The target is the DNA-binding domain of a protein annotated as a methylated-DNA-[protein]-cysteine S-methyltransferase family member. The site is a largely helical surface, with adjoining loops, in the C-terminal half of the chain, and the binder is a 118-residue nanobody.

Target sequence: MVLHTDFAGIKTGTTMYIGSPGTIANYISRIPMGEVRSIERMRNELARKNEAQATCPVTTAIYLKVVAEVALSDLAEGKSSAQVVPFWRVIEPNSKIAKKLSCDSQVIEHYRLLERADPA

Starting nanobody sequence: ELQLVESGGGLVQAGGSLTVSCAASGRSIRNYDMGWSRQAPGKERELVAVITSGGLTHYADTVKGRFTISRDNAKNTLYLQMNSLKPEDTAMYYCAAFGSRETGKAYWGQGTQVTVSG

Co-folded model of the target and the binder:
Amino acid sequence: MVLHTDFAGIKTGTTMYIGSPGTIANYISRIPMGEVRSIERMRNELARKNEAQATCPVTTAIYLKVVAEVALSDLAEGKSSAQVVPFWRVIEPNSKIAKKLSCDSQVIEHYRLLERADPA
Amino acid sequence: ELQLVESGGGLVQAGGSLTVSCAASGRSIRNYDMGWSRQAPGKERELVAVITSGGLTHYADTVKGRFTISRDNAKNTLYLQMNSLKPEDTAMYYCAAFGSRETGKAYWGQGTQVTVSG
Repeated sequence: MVLHTDFAGIKTGTTMYIGSPGTIANYISRIPMGEVRSIERMRNELARKNEAQATCPVTTAIYLKVVAEVALSDLAEGKSSAQVVPFWRVIEPNSKIAKKLSCDSQVIEHYRLLERADPA
Repeated sequence: ELQLVESGGGLVQAGGSLTVSCAASGRSIRNYDMGWSRQAPGKERELVAVITSGGLTHYADTVKGRFTISRDNAKNTLYLQMNSLKPEDTAMYYCAAFGSRETGKAYWGQGTQVTVSG
């Protein structure tokens, strides 16, 4: 897709990849335990993989929220953190998107701390 | 319902030490990951230490090497030993429990104030 007007800080003439919740879920699931990726890094890597110059930041945020809420629902149904999409590896604690999730913002920080290899 | 009550806060000089405690009631903490968060004026609440139900500990970089979290499941109590305190450690300290059956939910106490002068 090529933009014909500026949109969400992306300039006219830019090719843009518009993914899906599944695309976001697959990306996040490949992040190794103990590592994190910024949303900006994820967007850039998804654009590059799909031969586009950018990803849509608005739909990316919407899809990321969907992916996180499904993972939270799976956790509530008894799945382990190893069995769900590890959204805490992309969504930062206290970020705008984290505050919109159906969880306490400190839950993300909890999962991130658990994945750091610093046993006492 | 799990309830958490912190105690042991106070005024301490920089370089000093302080232990804060969290008494839990209503349920055993045995199956919870437990933690300490802090909130300084004008800042977001920060999770600084976690101890898992299995006893493994994890710390934020800002406190690592200075703070020690521990739990006594028999007394239903969580502790935070704070050493080499700095003025930057001044905050309201909150006990937290992260439920395994209520994922996405965290239980909090009312907090205990720690003030580091100097």

All structures and effects here come from computational prediction, with nothing measured in a lab. Numbering runs sequentially along each chain and follows no antibody scheme. Target residues are always labelled as such, and all others are the binder's.

In the starting model, D33 in CDR1, V50 in CDR2 and F98 in CDR3 gather around target H110, while framework residues S37, R45, L47 and W108 hydrogen-bond to target D104, Q106 or E109. CDR2 also covers target L113 and L114, and CDR3 reaches across to target L75. This design is the first running best.

The predicted effect of K105A on binding is negative. K105 in CDR3 only grazes target V107, yet with alanine there the model cannot place the nanobody reliably. So slight a contact does not explain the loss, though the lysine may support the loop's shape or the local charge balance. K105 stays.

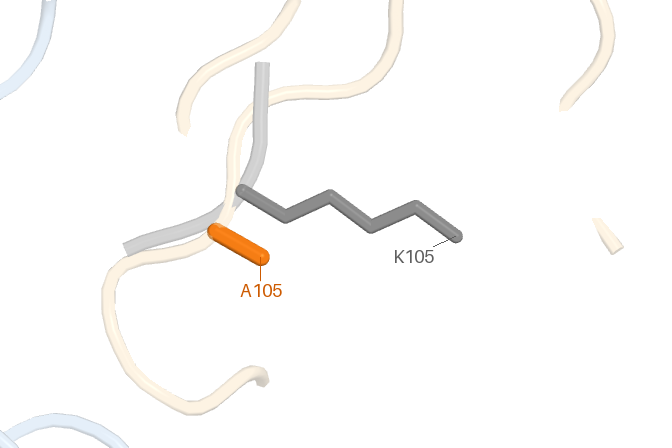
K105A is shown with the old side chain in gray and the new one in orange; target residues, blue in close-ups, are too distant to appear here. These views use one predicted model apiece and draw its polar contacts as dashes; the discussion ignores those that don't recur across predictions.

The expected consequence of F98Q is weakened binding. The F98 ring lies against target Q106, V107 and H110, and the glutamine variant has no dependable bound position. A flexible, polar amide is probably a poor replacement for a broad nonpolar ring on this face of the helix, and F98 is kept.

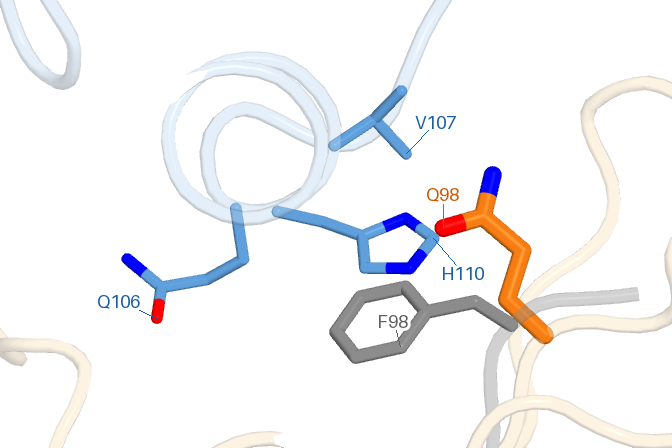
F98Q is overlaid on the earlier design's pose, beside target Q106, V107 and H110.

As a result of H58K/Y59F, predicted affinity increases. H58 in CDR2 rests on target L113 and L114 and hydrogen-bonds to the backbone of the former. Lysine still lies across those leucines, but its hydrogen bond goes to the backbone of target R116, and it adds a salt bridge to target D118. Position 59 only skims target L113 and R116 with either ring. Elsewhere, E44 gains a hydrogen bond to target N94. Lysine's nonpolar stem and charged tip plausibly suit leucines bordered by an acid, although the substitutions are not tested separately here. This variant becomes the running best.

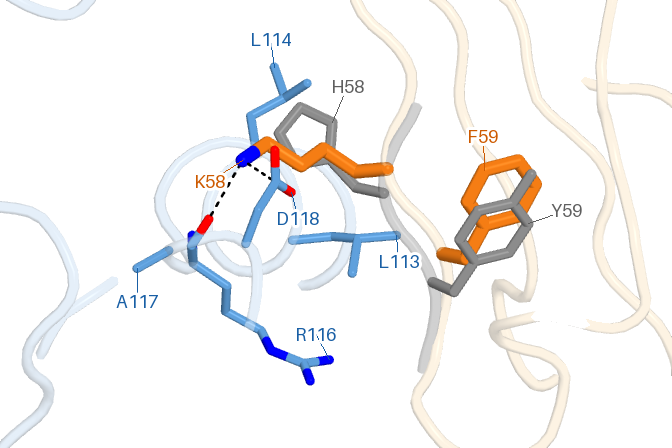
H58K/Y59F is shown with target L113, L114, R116, A117 and D118.

The modelled effect of K58Y/A106K on binding is strongly negative. No credible complex emerges, so the new contacts cannot be read. Tyrosine cannot reproduce the salt bridge from K58 to target D118, and lysine may be too long where A106, in CDR3, sits against target D104, despite the attractive charge. Either could be responsible, and neither is carried forward.

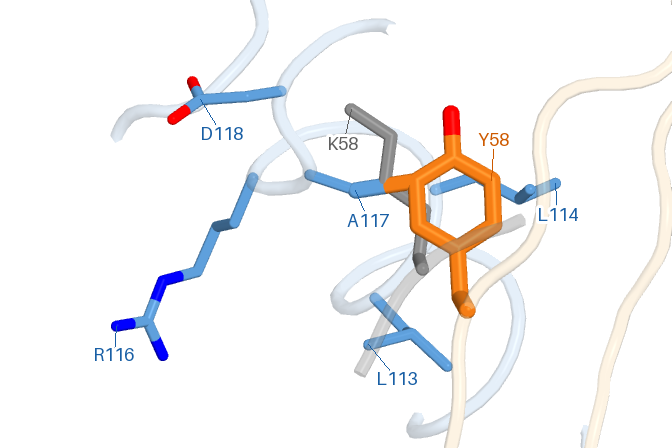
K58Y is shown with target L113, L114, R116, A117 and D118.

The computed consequence of A106Y is preserved binding. Tyrosine gives up alanine's contact with target D104 to lie along target Q106, V107 and H110, hydrogen-bonding to the histidine. Meanwhile F98 loses contact with target Q106. The rings seem to compete for the same surface, which may be why the added contacts bring no net gain. The running best is unchanged.

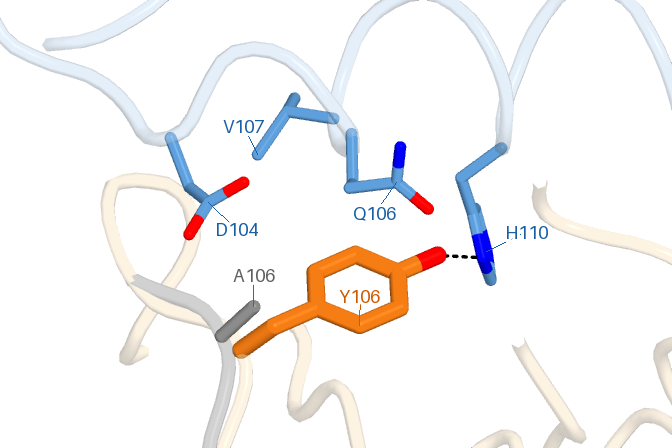
A106Y is shown with target D104, Q106, V107 and H110.

As a result of F98L/S100A, affinity is predicted to decrease. Leucine retains the contact with target H110 but no longer reaches target Q106 or V107. S100 lightly brushes target L75 and A76, whereas alanine makes no consistent contact. V50 picks up target L114. Reduced coverage by CDR3 is a reasonable explanation, though the share of each substitution is unknown, and both are dropped.

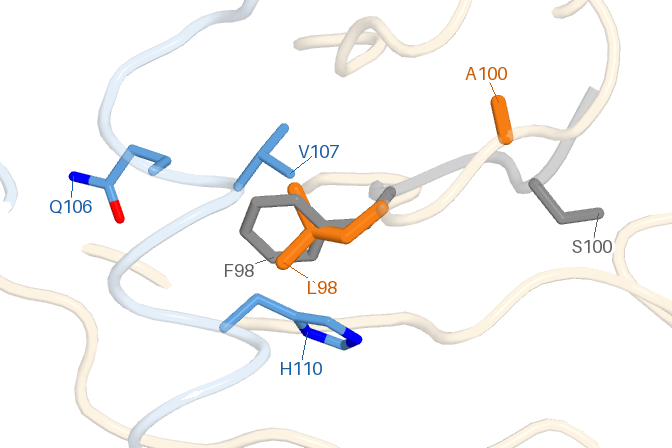
F98L/S100A is shown with target Q106, V107 and H110.

The predicted effect of S100I/T103G on binding is positive. Where serine hardly meets the target, isoleucine settles against target L75, V107 and Y111, a hydrophobic patch well matched to a branched aliphatic side chain. T103 had leaned on target L75, while glycine only brushes target L72, A76, S102 and C103. Isoleucine may supply the packing while glycine gives it room or lets the loop adjust. Both enter the running best.

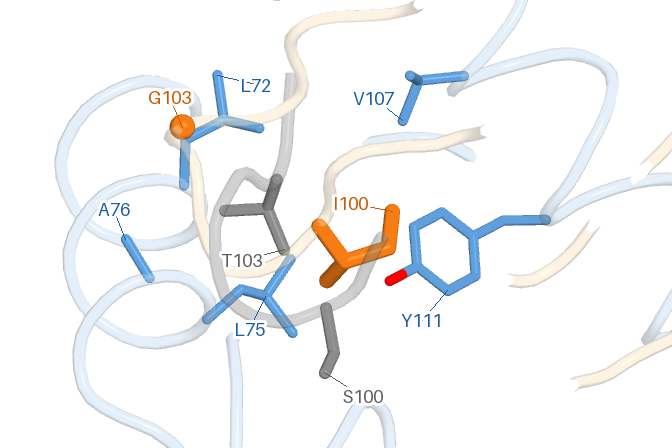
S100I/T103G is shown with target L72, L75, A76, V107 and Y111.

The modelled consequence of R101G/G104A is weakened binding. R101 in CDR3 rests against target G78, and glycine leaves only faint contact with target A76 and L75. Alanine at 104 keeps the main-chain hydrogen bond to target D104 and adds contact with target C103. The cost could lie in the missing arginine, in a looser loop, or in strain from the added methyl group. Neither substitution is retained.

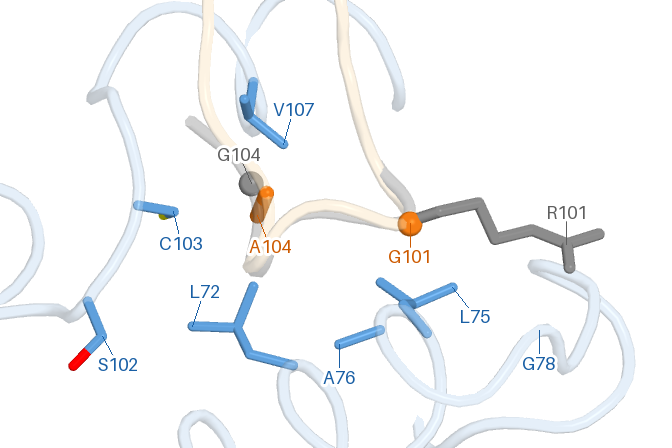
R101G/G104A is shown with target L72, L75, A76, G78, S102, C103 and V107.

As a result of A106V, computed affinity increases. Valine sits against target D104 just as alanine does, while contacts lapse between V50 and target H110, F98 and target V107, and, as packing, W108 and target D104. These changes do not account for the gain. A compact, beta-branched side chain may steady the base of CDR3 without intruding on F98 as tyrosine appears to. The benefit does belong to this single substitution, which joins the running best.

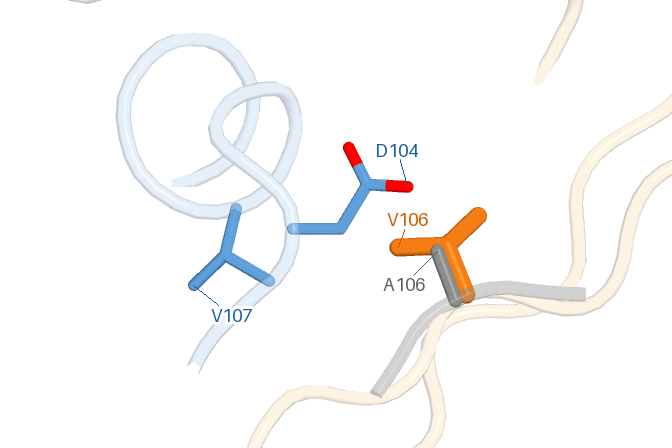
A106V is shown with target D104 and V107.

The expected effect of F59Y/G99A on binding is neutral. Either aromatic residue at 59 just grazes target L113, and neither residue at 99, in CDR3, has a lasting contact with the target. Since tyrosine returns without apparent cost, the earlier gain from H58K/Y59F more likely comes from the lysine. The running best keeps F59 and G99.

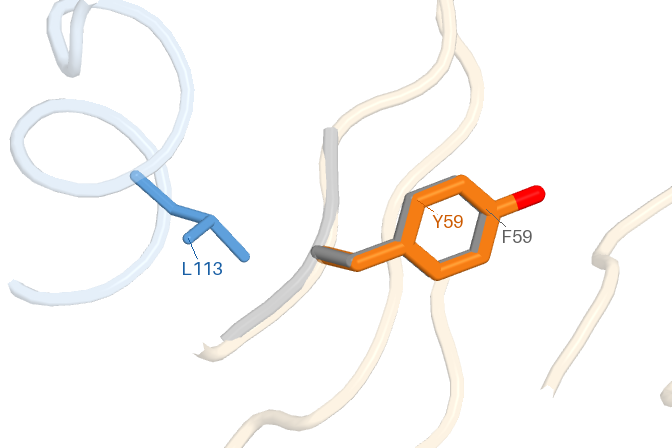
F59Y is shown with target L113.

The predicted consequence of F98N/G104H is greatly weakened binding. Asparagine touches and hydrogen-bonds to target H110 but loses the ring's contact with target Q106. Histidine at 104 trades the main-chain bond to target D104 for a hydrogen bond to the backbone of target L72, and presses against target L72, A76 and C103. The framework also loosens: E44 leaves target N94, and the backbone hydrogen bonds from R45 to target Q106 and from L47 to target E109 disappear. This suggests a shift of the whole nanobody that the new local contacts cannot repay. The variant is set aside.

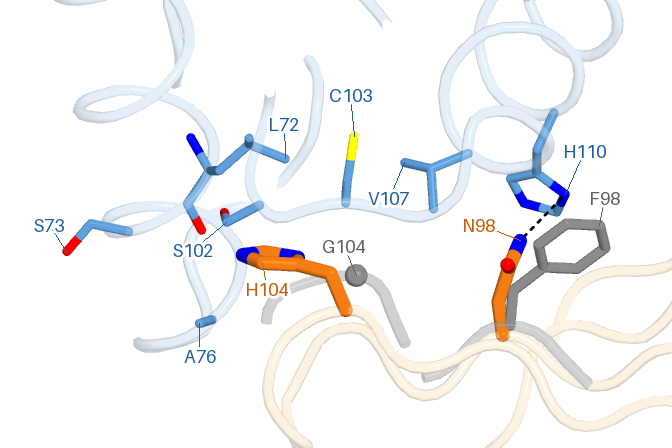
F98N/G104H is shown with target L72, S73, A76, S102, C103, V107 and H110.

As a result of F98Q, now made in the current running best, predicted affinity decreases sharply. Without the ring against target Q106 and H110, the model again finds no convincing docking. The improvements elsewhere apparently cannot stand in for the phenylalanine, which stays.

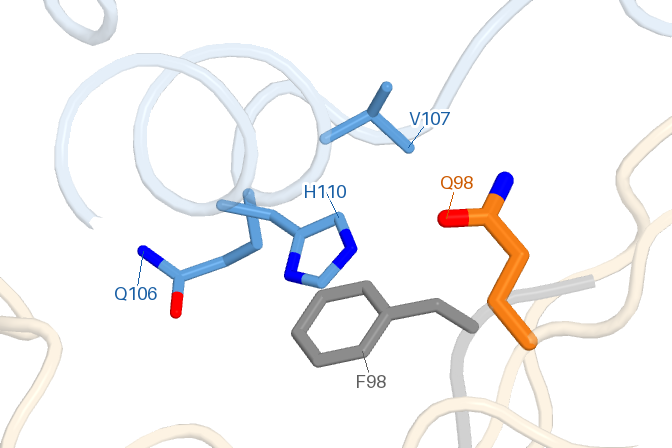
F98Q is superimposed on the pose of the design it derives from, with target Q106, V107 and H110.

The computed effect of V50M/K58F on binding is strongly negative. Methionine keeps valine's contacts with target L113 and L114 and extends to target H110, which I100 now touches too. Phenylalanine covers the same leucines but forfeits the hydrogen bond to target R116 and the salt bridge to target D118, and T52 loses target L114. The missing polar bonds, crowding in CDR2, or both may outweigh the extra hydrophobic bulk. V50 and K58 remain.

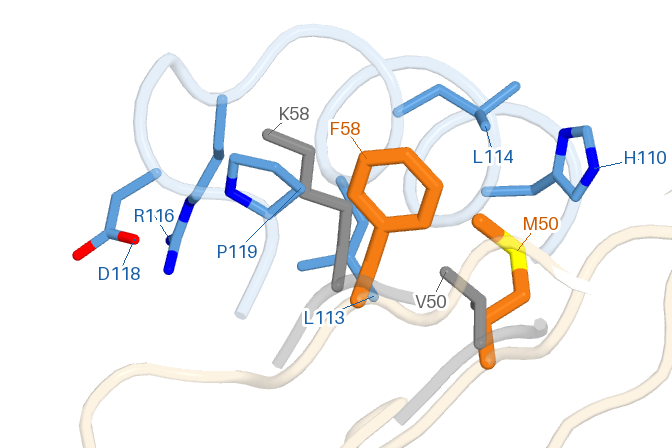
V50M/K58F is shown with target H110, L113, L114, R116, D118 and P119.

The expected consequence of D33E/F98Y is weakened binding. The longer glutamate still touches target H110 but loses aspartate's hydrogen bond to it, while tyrosine keeps the ring contacts with target Q106 and H110. The framework links from E44, R45 and L47 to target N94, Q106 and E109 slip as they do with F98N/G104H. Both substitutions are conservative, so the region around the histidine seems to have little room for extra length. Neither is adopted.

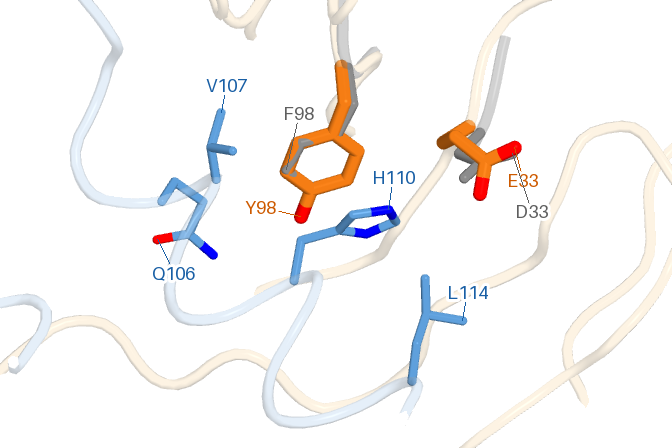
D33E/F98Y is shown with target Q106, V107, H110 and L114.

As a result of F59Q/F98S, modelled affinity decreases steeply. The complex becomes too uncertain to assign contacts. F59 is only marginally in touch with target L113, whereas F98 covers target Q106 and H110. Given the results for F98Q, the small, polar serine is the likelier cause, though losing the ring at 59 may contribute. The running best stands.

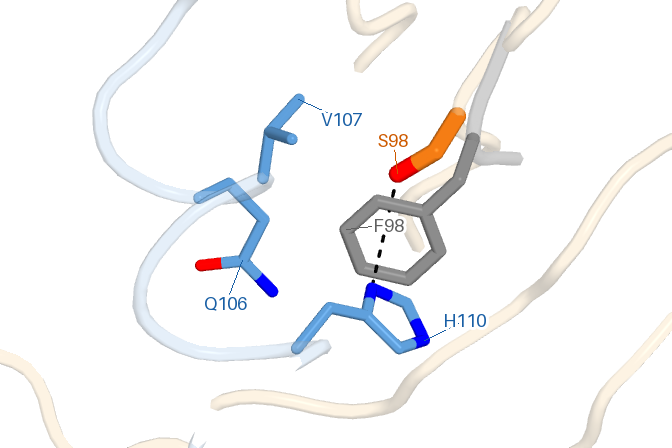
F98S is shown with target Q106, V107 and H110.

The predicted effect of K58G/F98P on binding is strongly negative. Glycine surrenders the lysine's packing, hydrogen bond and salt bridge, and merely skims target L113 and A117. Proline touches target H110 but not target Q106, and may distort the CDR3 backbone. V50 regains target H110, but the same framework links from E44, R45 and L47 are lost. The damage cannot be divided between the substitutions, and both are discarded.

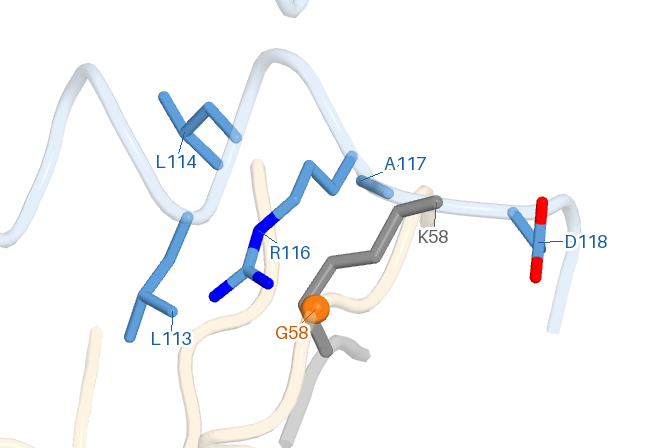
K58G is shown with target L113, L114, R116, A117 and D118.

The computed consequence of D33Q/T52V is weakened binding. Glutamine, like aspartate, touches and hydrogen-bonds to target H110. Valine at 52 in CDR2 meets target L114 as threonine does, and F98 regains target V107, so the contacts offer no clear cause. The aspartate's charge or short reach, or the threonine's hydroxyl, may matter. D33 and T52 are kept.

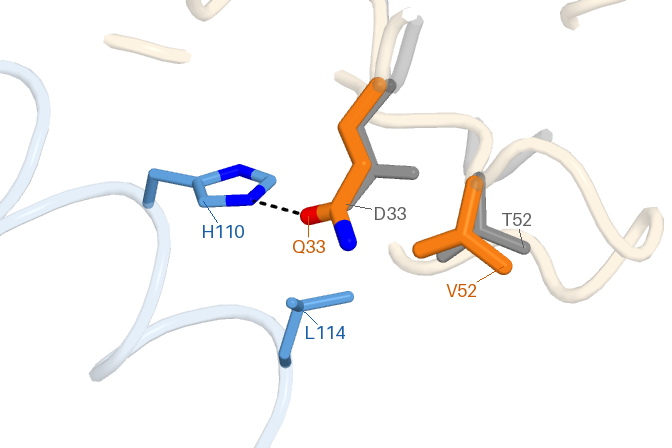
D33Q/T52V is shown with target H110 and L114.

The best design overall carries H58K/Y59F/S100I/T103G/A106V. It is predicted to bind far better than the start, with a confidently modelled interface.

Final nanobody sequence: ELQLVESGGGLVQAGGSLTVSCAASGRSIRNYDMGWSRQAPGKERELVAVITSGGLTKFADTVKGRFTISRDNAKNTLYLQMNSLKPEDTAMYYCAAFGIREGGKVYWGQGTQVTVSG

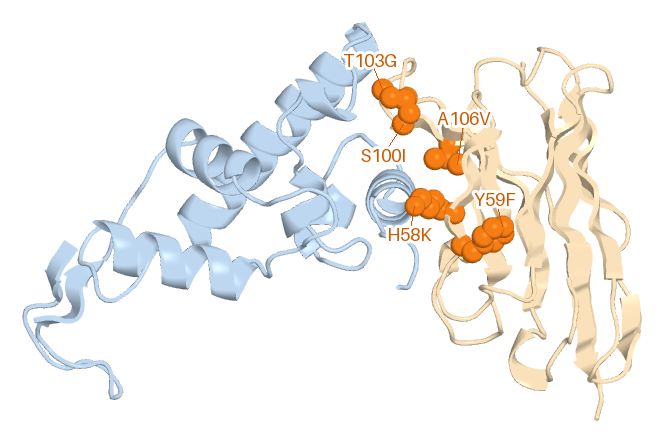
The final complex is shown with the target in pale blue, the binder in pale orange, and side chains that differ from the start as orange spheres.

For this target, the predictions favor phenylalanine at 98 against target Q106 and H110, with aspartate at 33 hydrogen-bonding to that histidine. On one side, they favor lysine at 58, which spans target L113 and L114 to reach target D118, with the modest V50 and T52 alongside. On the other, they favor isoleucine at 100, paired with glycine at 103, on the hydrophobic patch of target L75, V107 and Y111. Near target D104, valine is the best residue tried at 106, and G104 supplies a main-chain hydrogen bond. K105 and R101 are worth keeping, as are the framework contacts of S37, E44, R45, L47, D61 and W108.

The predictions argue most clearly against glutamine at 98, and every other replacement there also fares worse, though always alongside a second substitution. With the same caveat, they disfavor aromatic residues or glycine at 58, longer side chains at 33, and added bulk at 104. Extra local contacts are a poor guide on their own, especially when they come at the expense of the framework's backbone hydrogen bonds to the target helix.